Designing a minibinder against chorismate mutase

The binder covers a helical surface of chorismate mutase from Euryarchaeota, where lysines, arginines and other polar residues surround a patch of isoleucine, glycine and proline. All the structures and outcomes here are a model's predictions, and none has been measured.

The target sequence is: MRSLEEIRKEIEEIDREIVELIAKRTHLAREIVEAKRREGVRIEVEDEEQKRKVIGRAIKMANEKNLDPSRIKEIFEILTRMNWEQQKMLLGEVNSF

The starting design, a minibinder of 71 residues, is: MSKSKQVLIELLEMIENGAPSSEYLNYLQNNEVDEDDEDEVYYLLALAASGNEGERNQAISELKEMIAAAP

Folding the sequences together gives this model.
């Protein structure tokens, strides 16, 4: 049976992986903006329908893993907001040229 | 009445009767709704499960709208 110290060390490693994945997810905002432009999707308005689909899929997976769906909803609301905020920043960057 | 509509009605009854969120989430997992609606229904169930009265009422209202629109 592992000590508390050993368990906390594994949590630290997991937390690093989580941050790396969040960064990767957030940095896809550039590719999303470029794809929206090519496909003629509205780029200046957050797509609430897509956001709800993203969150719904996360809730389904969370339920399969016995995670609290309301906490997973909160996490993915933050993640989708981070990505949207990055998209908005990129729109301002392009418009300044 | 469609099977999807029947599932939505049962989910609404569970939520209105105060069933624990594990019960209605597992019901949805074991009883399919229309594929185009599935993600939205999971979202609404999480909204109902939040412990916030306003969010629960919003989920109930939107679920009723989906039921009314279902064949």
């Amino acid at each position: 049976m592992r000590s508390l110290e050993e368990i906390r060390k594994e949590i630290e490693e997991i937390d690093r992986e989580i941050v790396e994945l969040i960064a990767k997810r957030t940095h896809l905002a550039r590719e999303i903006v470029e794809a929206k432009r090519r496909e003629g999707v509205r780029i200046e308005v957050e797509d609430e329908e897509q956001k709800r689909k993203v969150i719904g899929r996360a809730i389904k997976m969370a339920n399969e893993k016995n995670l609290d769906p309301s906490r997973i909803k909160e996490i993915f609301e933050i993640l989708t907001r981070m990505n949207w905020e990055q998209q908005k920043m990129l729109l301002g960057e392009v418009n300044s040229f | 009445m469609s099977k999807s509509k029947q599932v939505l009605i049962e989910l609404l009854e569970m939520i209105e009767n105060g069933a624990p969120s594990s019960e209605y989430l597992n019901y949805l997992q074991n009883n399919e709704v229309d594929e185009d609606d599935e993600d939205e229904v999971y979202y609404l169930l999480a909204l109902a499960a939040s412990g916030n009265e306003g969010e629960r009422n919003q989920a109930i209202s939107e679920l009723k709208e989906m039921i009314a629109a279902a064949p």

Binder helix 3 lies across the target's I55, G56 and I59, while helix 2 meets N63 and P69 and helix 4 reaches R52. Each candidate is compared with the parent, the best design so far.

What happens with L25V and N26H in helix 2, plus Y42I and A46I in helix 3? The candidate ranks far worse, and no reliable complex is predicted. In the parent, L25 touches the target's P69, N26 hydrogen bonds to N63, and Y42 and A46 flank I59. The branched replacements may fit poorly, but no single edit can be blamed.

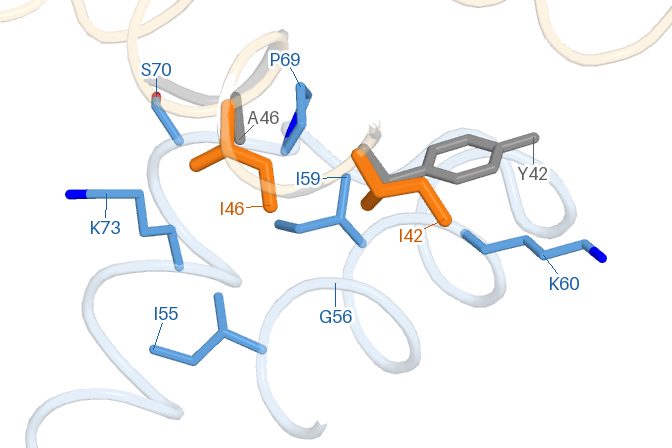
A46I and Y42I are overlaid on the parent's pose, with old side chains gray, new ones orange, and target residues including G56, I59 and P69 blue. Dashes in these pictures mark polar contacts in a single prediction; the description keeps to bonds found in a majority of the models.

How do D39Y and Y42W, both in helix 3, fare? They rank far better, and this candidate becomes the parent. Y39 keeps the aspartate's contacts with the target's K53 and R57 and adds G56. W42 still covers G56, I59 and K60 and now reaches N63. Glycine has no side chain, so broad rings can plausibly settle close to the helix there. Elsewhere, binder Q29 gains a hydrogen bond to E64, L47 meets K73, and the backbone of A49 bonds to S70.

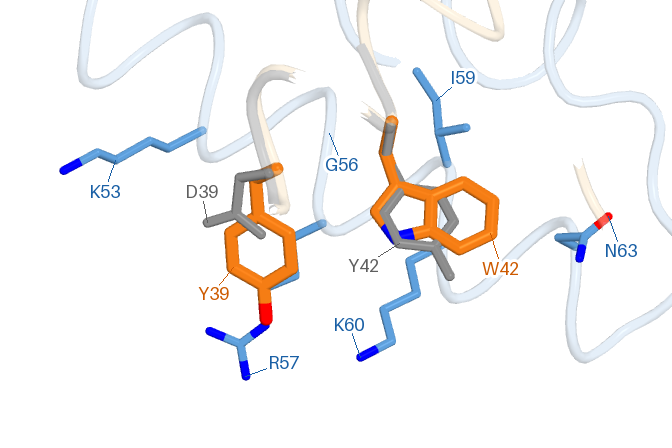
D39Y and Y42W are shown with target K53, G56, R57, I59, K60 and N63.

What about L47F and A49E, farther along helix 3? This pair ranks worse. F47 touches the target's K73 as leucine did, but E49 loses the backbone bond to S70 and sits near the negative D68, which probably repels it. Binder Y43, A46 and S50 also give up contacts.

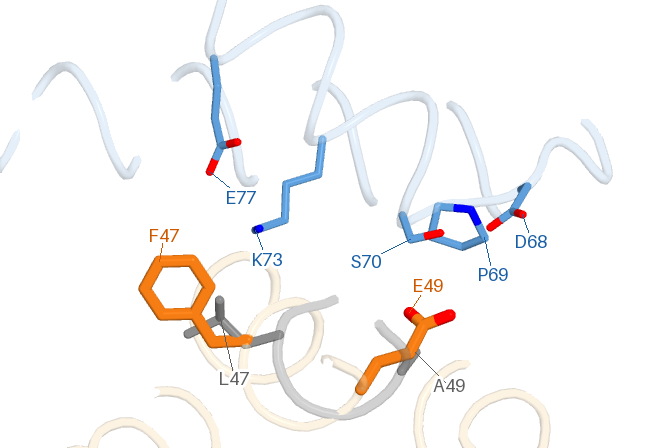
A49E and L47F appear beside target D68, S70 and K73.

Suppose helix 3 takes Y39W, W42K, Y43Q and A49Y? The result ranks far worse, and the binder cannot be placed with confidence. The parent's W42 and Y43 cover the target's I59 and I55, so polar replacements may strip away central packing, though the other edits could contribute.

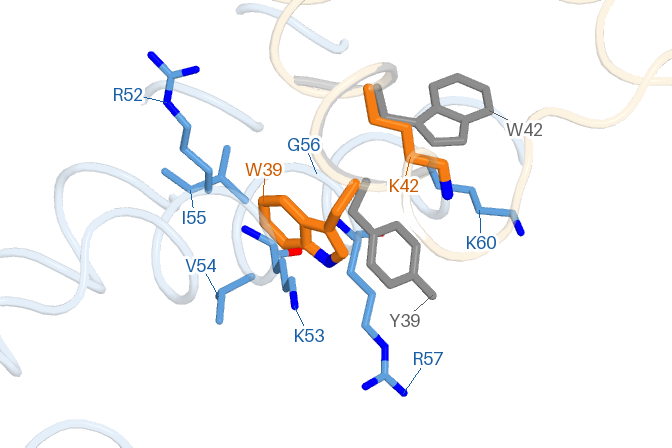
Y39W and W42K are overlaid on the parent's pose near target K53, G56, R57 and K60.

Where do L25T in helix 2 and S50H in helix 3 lead? They rank worse. Leucine rested on the target's P69, whereas threonine only grazes N63. H50 touches S70 but lacks serine's backbone hydrogen bond to it. Binder Q29 also loses its bonds to N63 and E64, and W42 leaves I59, suggesting that the disturbance spreads.

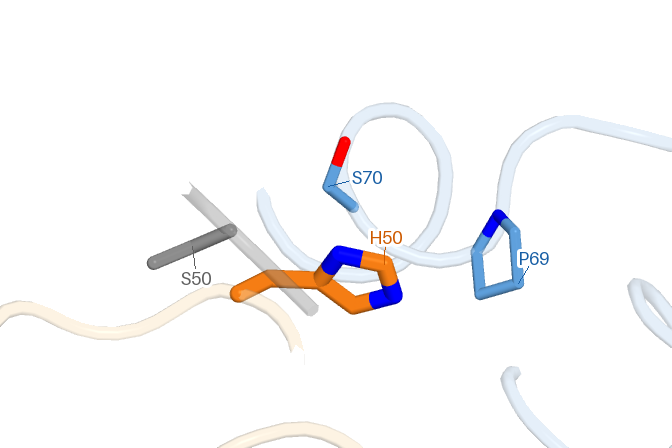
S50H is drawn with target P69 and S70.

What comes of Q29I in helix 2 with E38A, Y39H and E40I in helix 3? The candidate ranks far worse, with no dependable binding arrangement. The new side chains cannot reproduce Q29's hydrogen bonds to the target's N63 and E64, or the salt bridges from E38 to K60 and E40 to R52. Their separate costs are unknown.

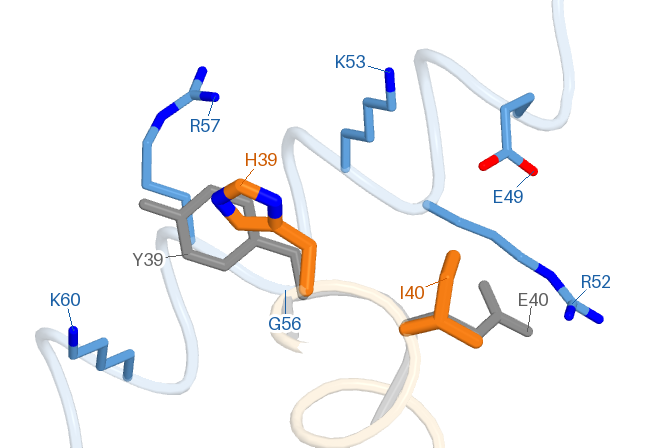
Y39H and E40I are shown near target R52, K53, G56 and R57.

How does Y39R do alongside E62S in helix 4? Together they rank far worse. R39 still touches the target's K53 and R57, but leaves G56 and brings a positive charge close to R57. S62 loses the salt bridge to R52. Both edits plausibly make the binder a poorer match for this basic surface.

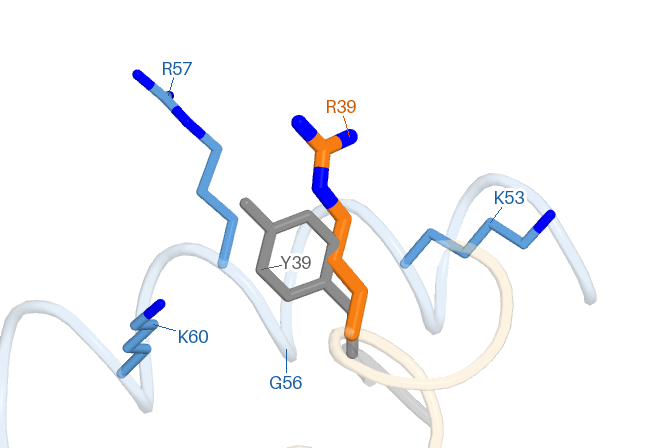
Y39R appears with target K53, G56, R57 and K60.

And if helix 3 carries Y39D and A46G? The ranking is about the same, and the parent stays. D39 trades contact with the target's G56 for a salt bridge to R57. G46 only brushes I59 and K73, losing alanine's packing and its backbone bond to S70. Gains and losses may cancel, or tyrosine may simply be dispensable at 39 once W42 is present.

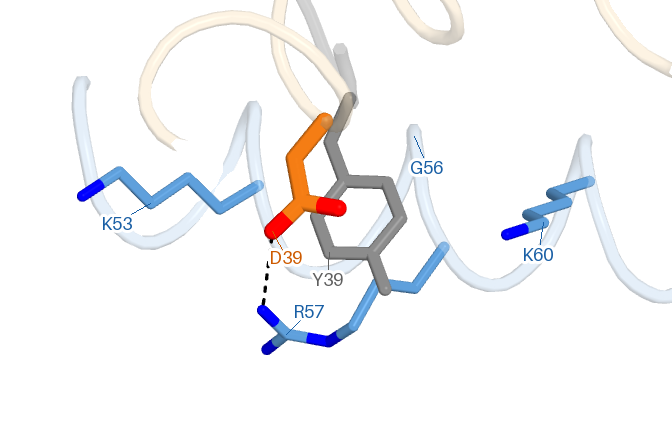
Y39D is drawn beside target K53, G56, R57 and K60.

What do the neighboring edits E38F and Y39R bring? This candidate ranks far worse. F38 has no lasting contact, where glutamate paired with the target's K60, although binder E32 now bridges to that lysine. R39 again lies near R57. Both candidates with R39 fare badly, which suggests repulsion, though neither isolates it.

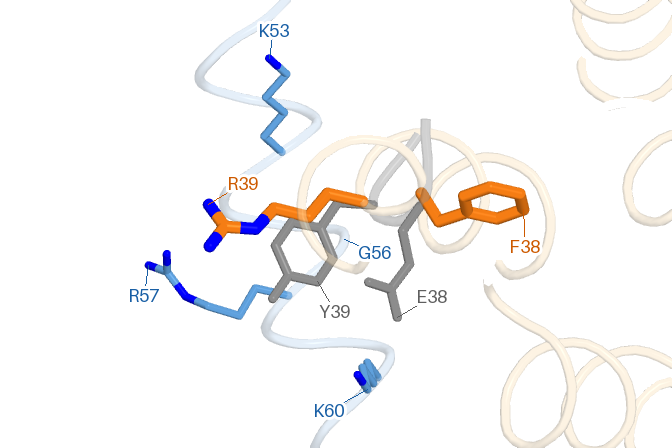
Y39R and E38F are shown with target K53, R57 and K60.

What follows from Y43K in helix 3 and E55D in helix 4? The pair ranks far worse, leaving the binder's position uncertain. The parent's Y43 lies against the target's R52, I55 and K73, while its E55 hardly reaches K73. Replacing a ring with a positive charge among basic residues seems the likelier cause.

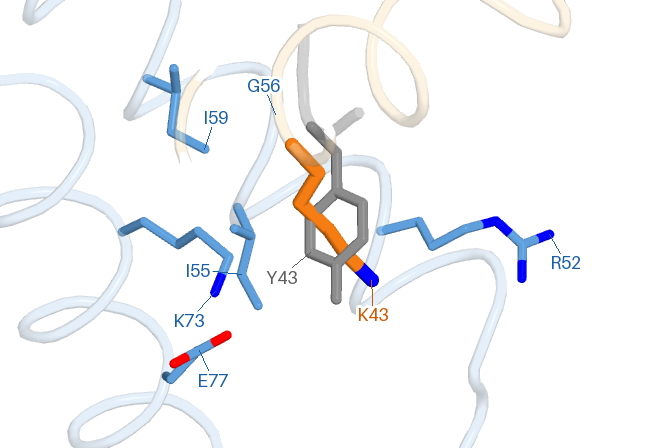
Y43K appears among target R52, I55, I59 and K73.

How about N26L, E40S, E55R and E62M, spread over helices 2 to 4? They rank far worse, and no convincing complex emerges. Binder N26 and E55 made only light contacts, but E40 and E62 both formed salt bridges with the target's R52. Removing those partners while adding an arginine probably weakens the charge match.

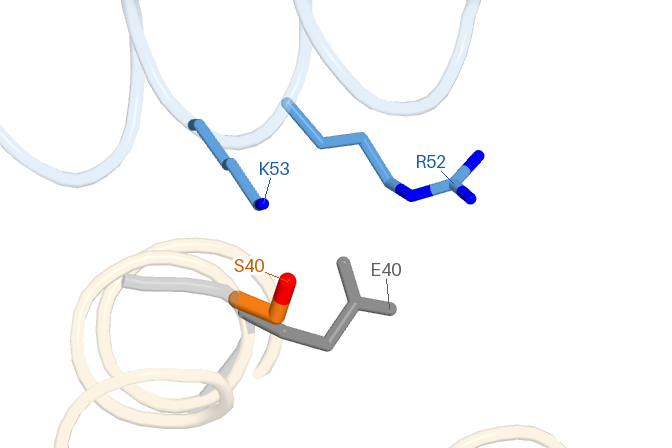
E40S is drawn with target R52 and K53.

Does anything change with Q29Y in helix 2 and E62R in helix 4? Yes, the candidate ranks worse. Y29 leans on the target's E64 without glutamine's hydrogen bonds to N63 and E64, and R62 abandons the salt bridge to R52. Either loss could explain the drop.

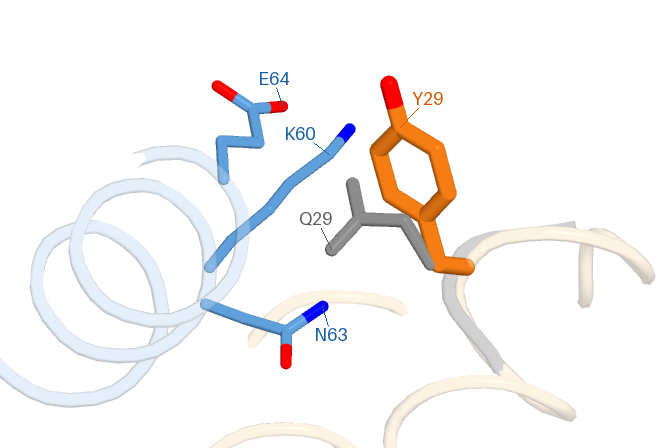
Q29Y is shown beside target K60, N63 and E64.

What is the effect of E40Q, W42Q and S50F in helix 3, with E62A? This combination ranks far worse and yields no trustworthy pose. It removes the acids that paired with the target's R52 and the ring over G56 and I59, so charge pairing and packing probably suffer together.

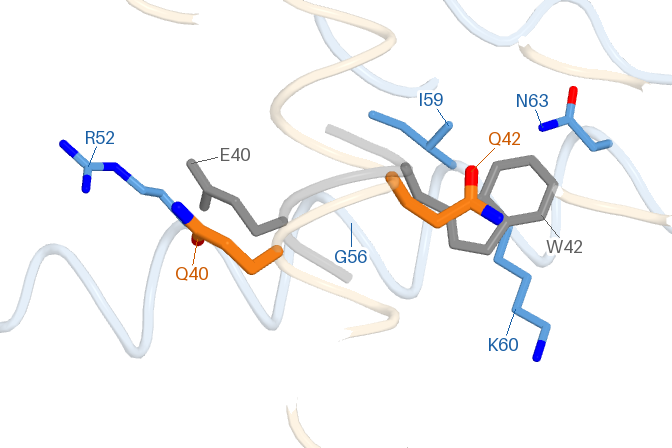
W42Q and E40Q appear with target R52, G56, I59 and K60.

How do L25Y in helix 2 and E40I in helix 3 compare? They rank better, and both are carried forward. Y25 keeps leucine's contact with the target's P69, and aromatic rings often sit well on proline. I40 gives up the salt bridge but lies along R52 and K53, perhaps against their hydrocarbon stems. Binder A46 and L47 lose some packing, so the contacts explain the gain only partly. E40I also appeared in a far worse candidate, a reminder that a group's outcome is no verdict on each member.

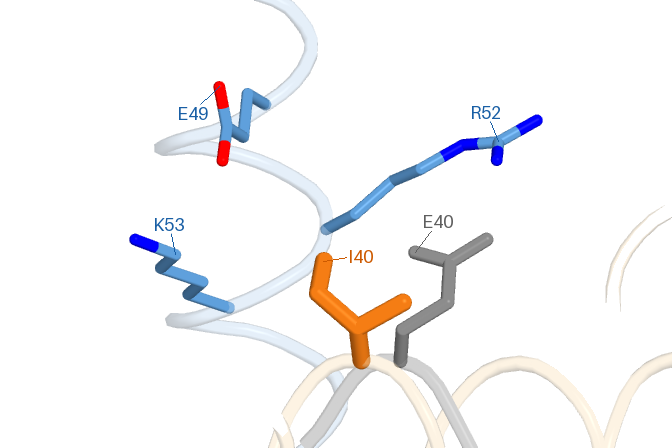
E40I is drawn near target E49, R52 and K53.

What happens when this parent takes Q29R, Y39F, A46G and N57D, across helices 2 to 4? The candidate ranks better and becomes the parent. R29 replaces glutamine's hydrogen bonds with one to the backbone of the target's N63, and rests against E64. F39 keeps K53, G56 and R57, suggesting that tyrosine's hydroxyl is unnecessary. G46 only skims I59, where alanine packed, and K73. Binder position 57 makes no stable contact before or after. Meanwhile binder Y25 reaches I59 and E55 forms a salt bridge with K73, so some of the benefit may be indirect.

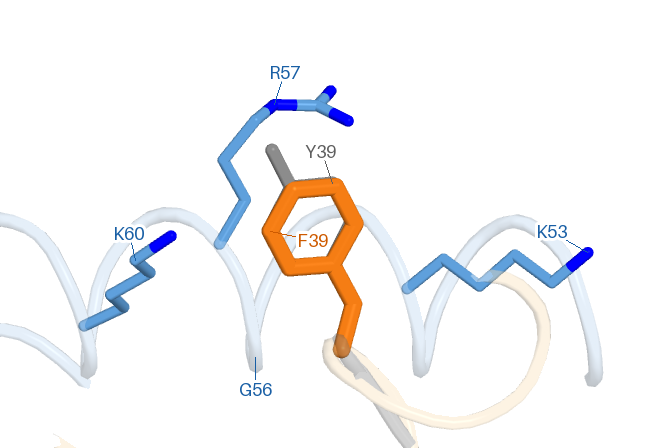
Y39F is shown with target K53, G56, R57 and K60.

Where do R29H, A49Y, S50E and E62Y, on those same helices, leave the design? It ranks far worse. H29 loses the target's N63 and E64, and Y49 loses a light touch on S70. E50, where serine grazed K73, meets S70 but approaches the like-charged D68. Y62 merely brushes R52 instead of forming a salt bridge. Binder N26 and E55 also lose their polar links, so several losses probably add up.

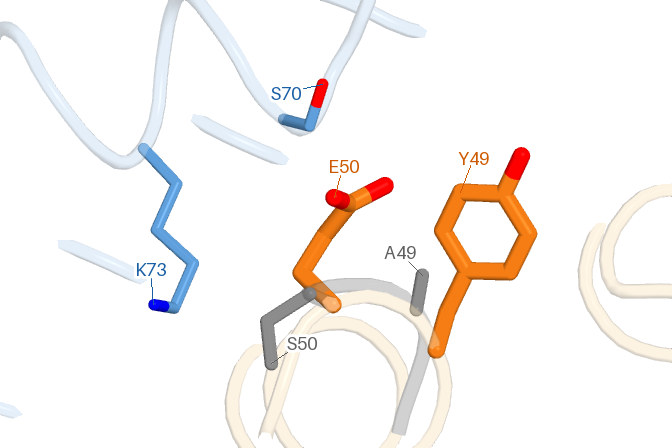
S50E and A49Y appear beside target S70 and K73.

The best design carries L25Y, Q29R, D39F, E40I, Y42W, A46G and N57D. It ranks far better than the start, and its interface is predicted with confidence.

Its sequence is: MSKSKQVLIELLEMIENGAPSSEYYNYLRNNEVDEDDEFIVWYLLGLAASGNEGERDQAISELKEMIAAAP

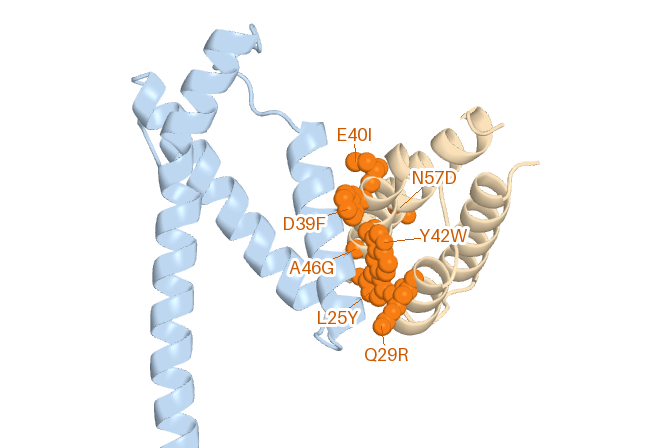
The whole final complex shows the target in pale blue, the binder in pale orange, and side chains that differ from the start as orange spheres.

So what does this target want? The predictions favor an aromatic face on binder helix 3: tryptophan at 42 over the target's G56 and I59, tyrosine at 43 against R52 and I55, and phenylalanine or tyrosine at 39 along K53 and R57, where aspartate also appears tolerable. On helix 2, they favor tyrosine at 25 against I59 and P69, and hydrogen bonding side chains at 26 and 29 for N63.

Around that core, they favor binder glutamates at 38, 55 and 62, paired with the target's K60, K73 and R52. With E62 in place, position 40 can be isoleucine. Because the edits came in groups, these preferences remain inferences. The predictions argue against positive charge at binder positions 39, 42 or 43, acids at 49 or 50 near the target's D68, and removing the glutamate at 62.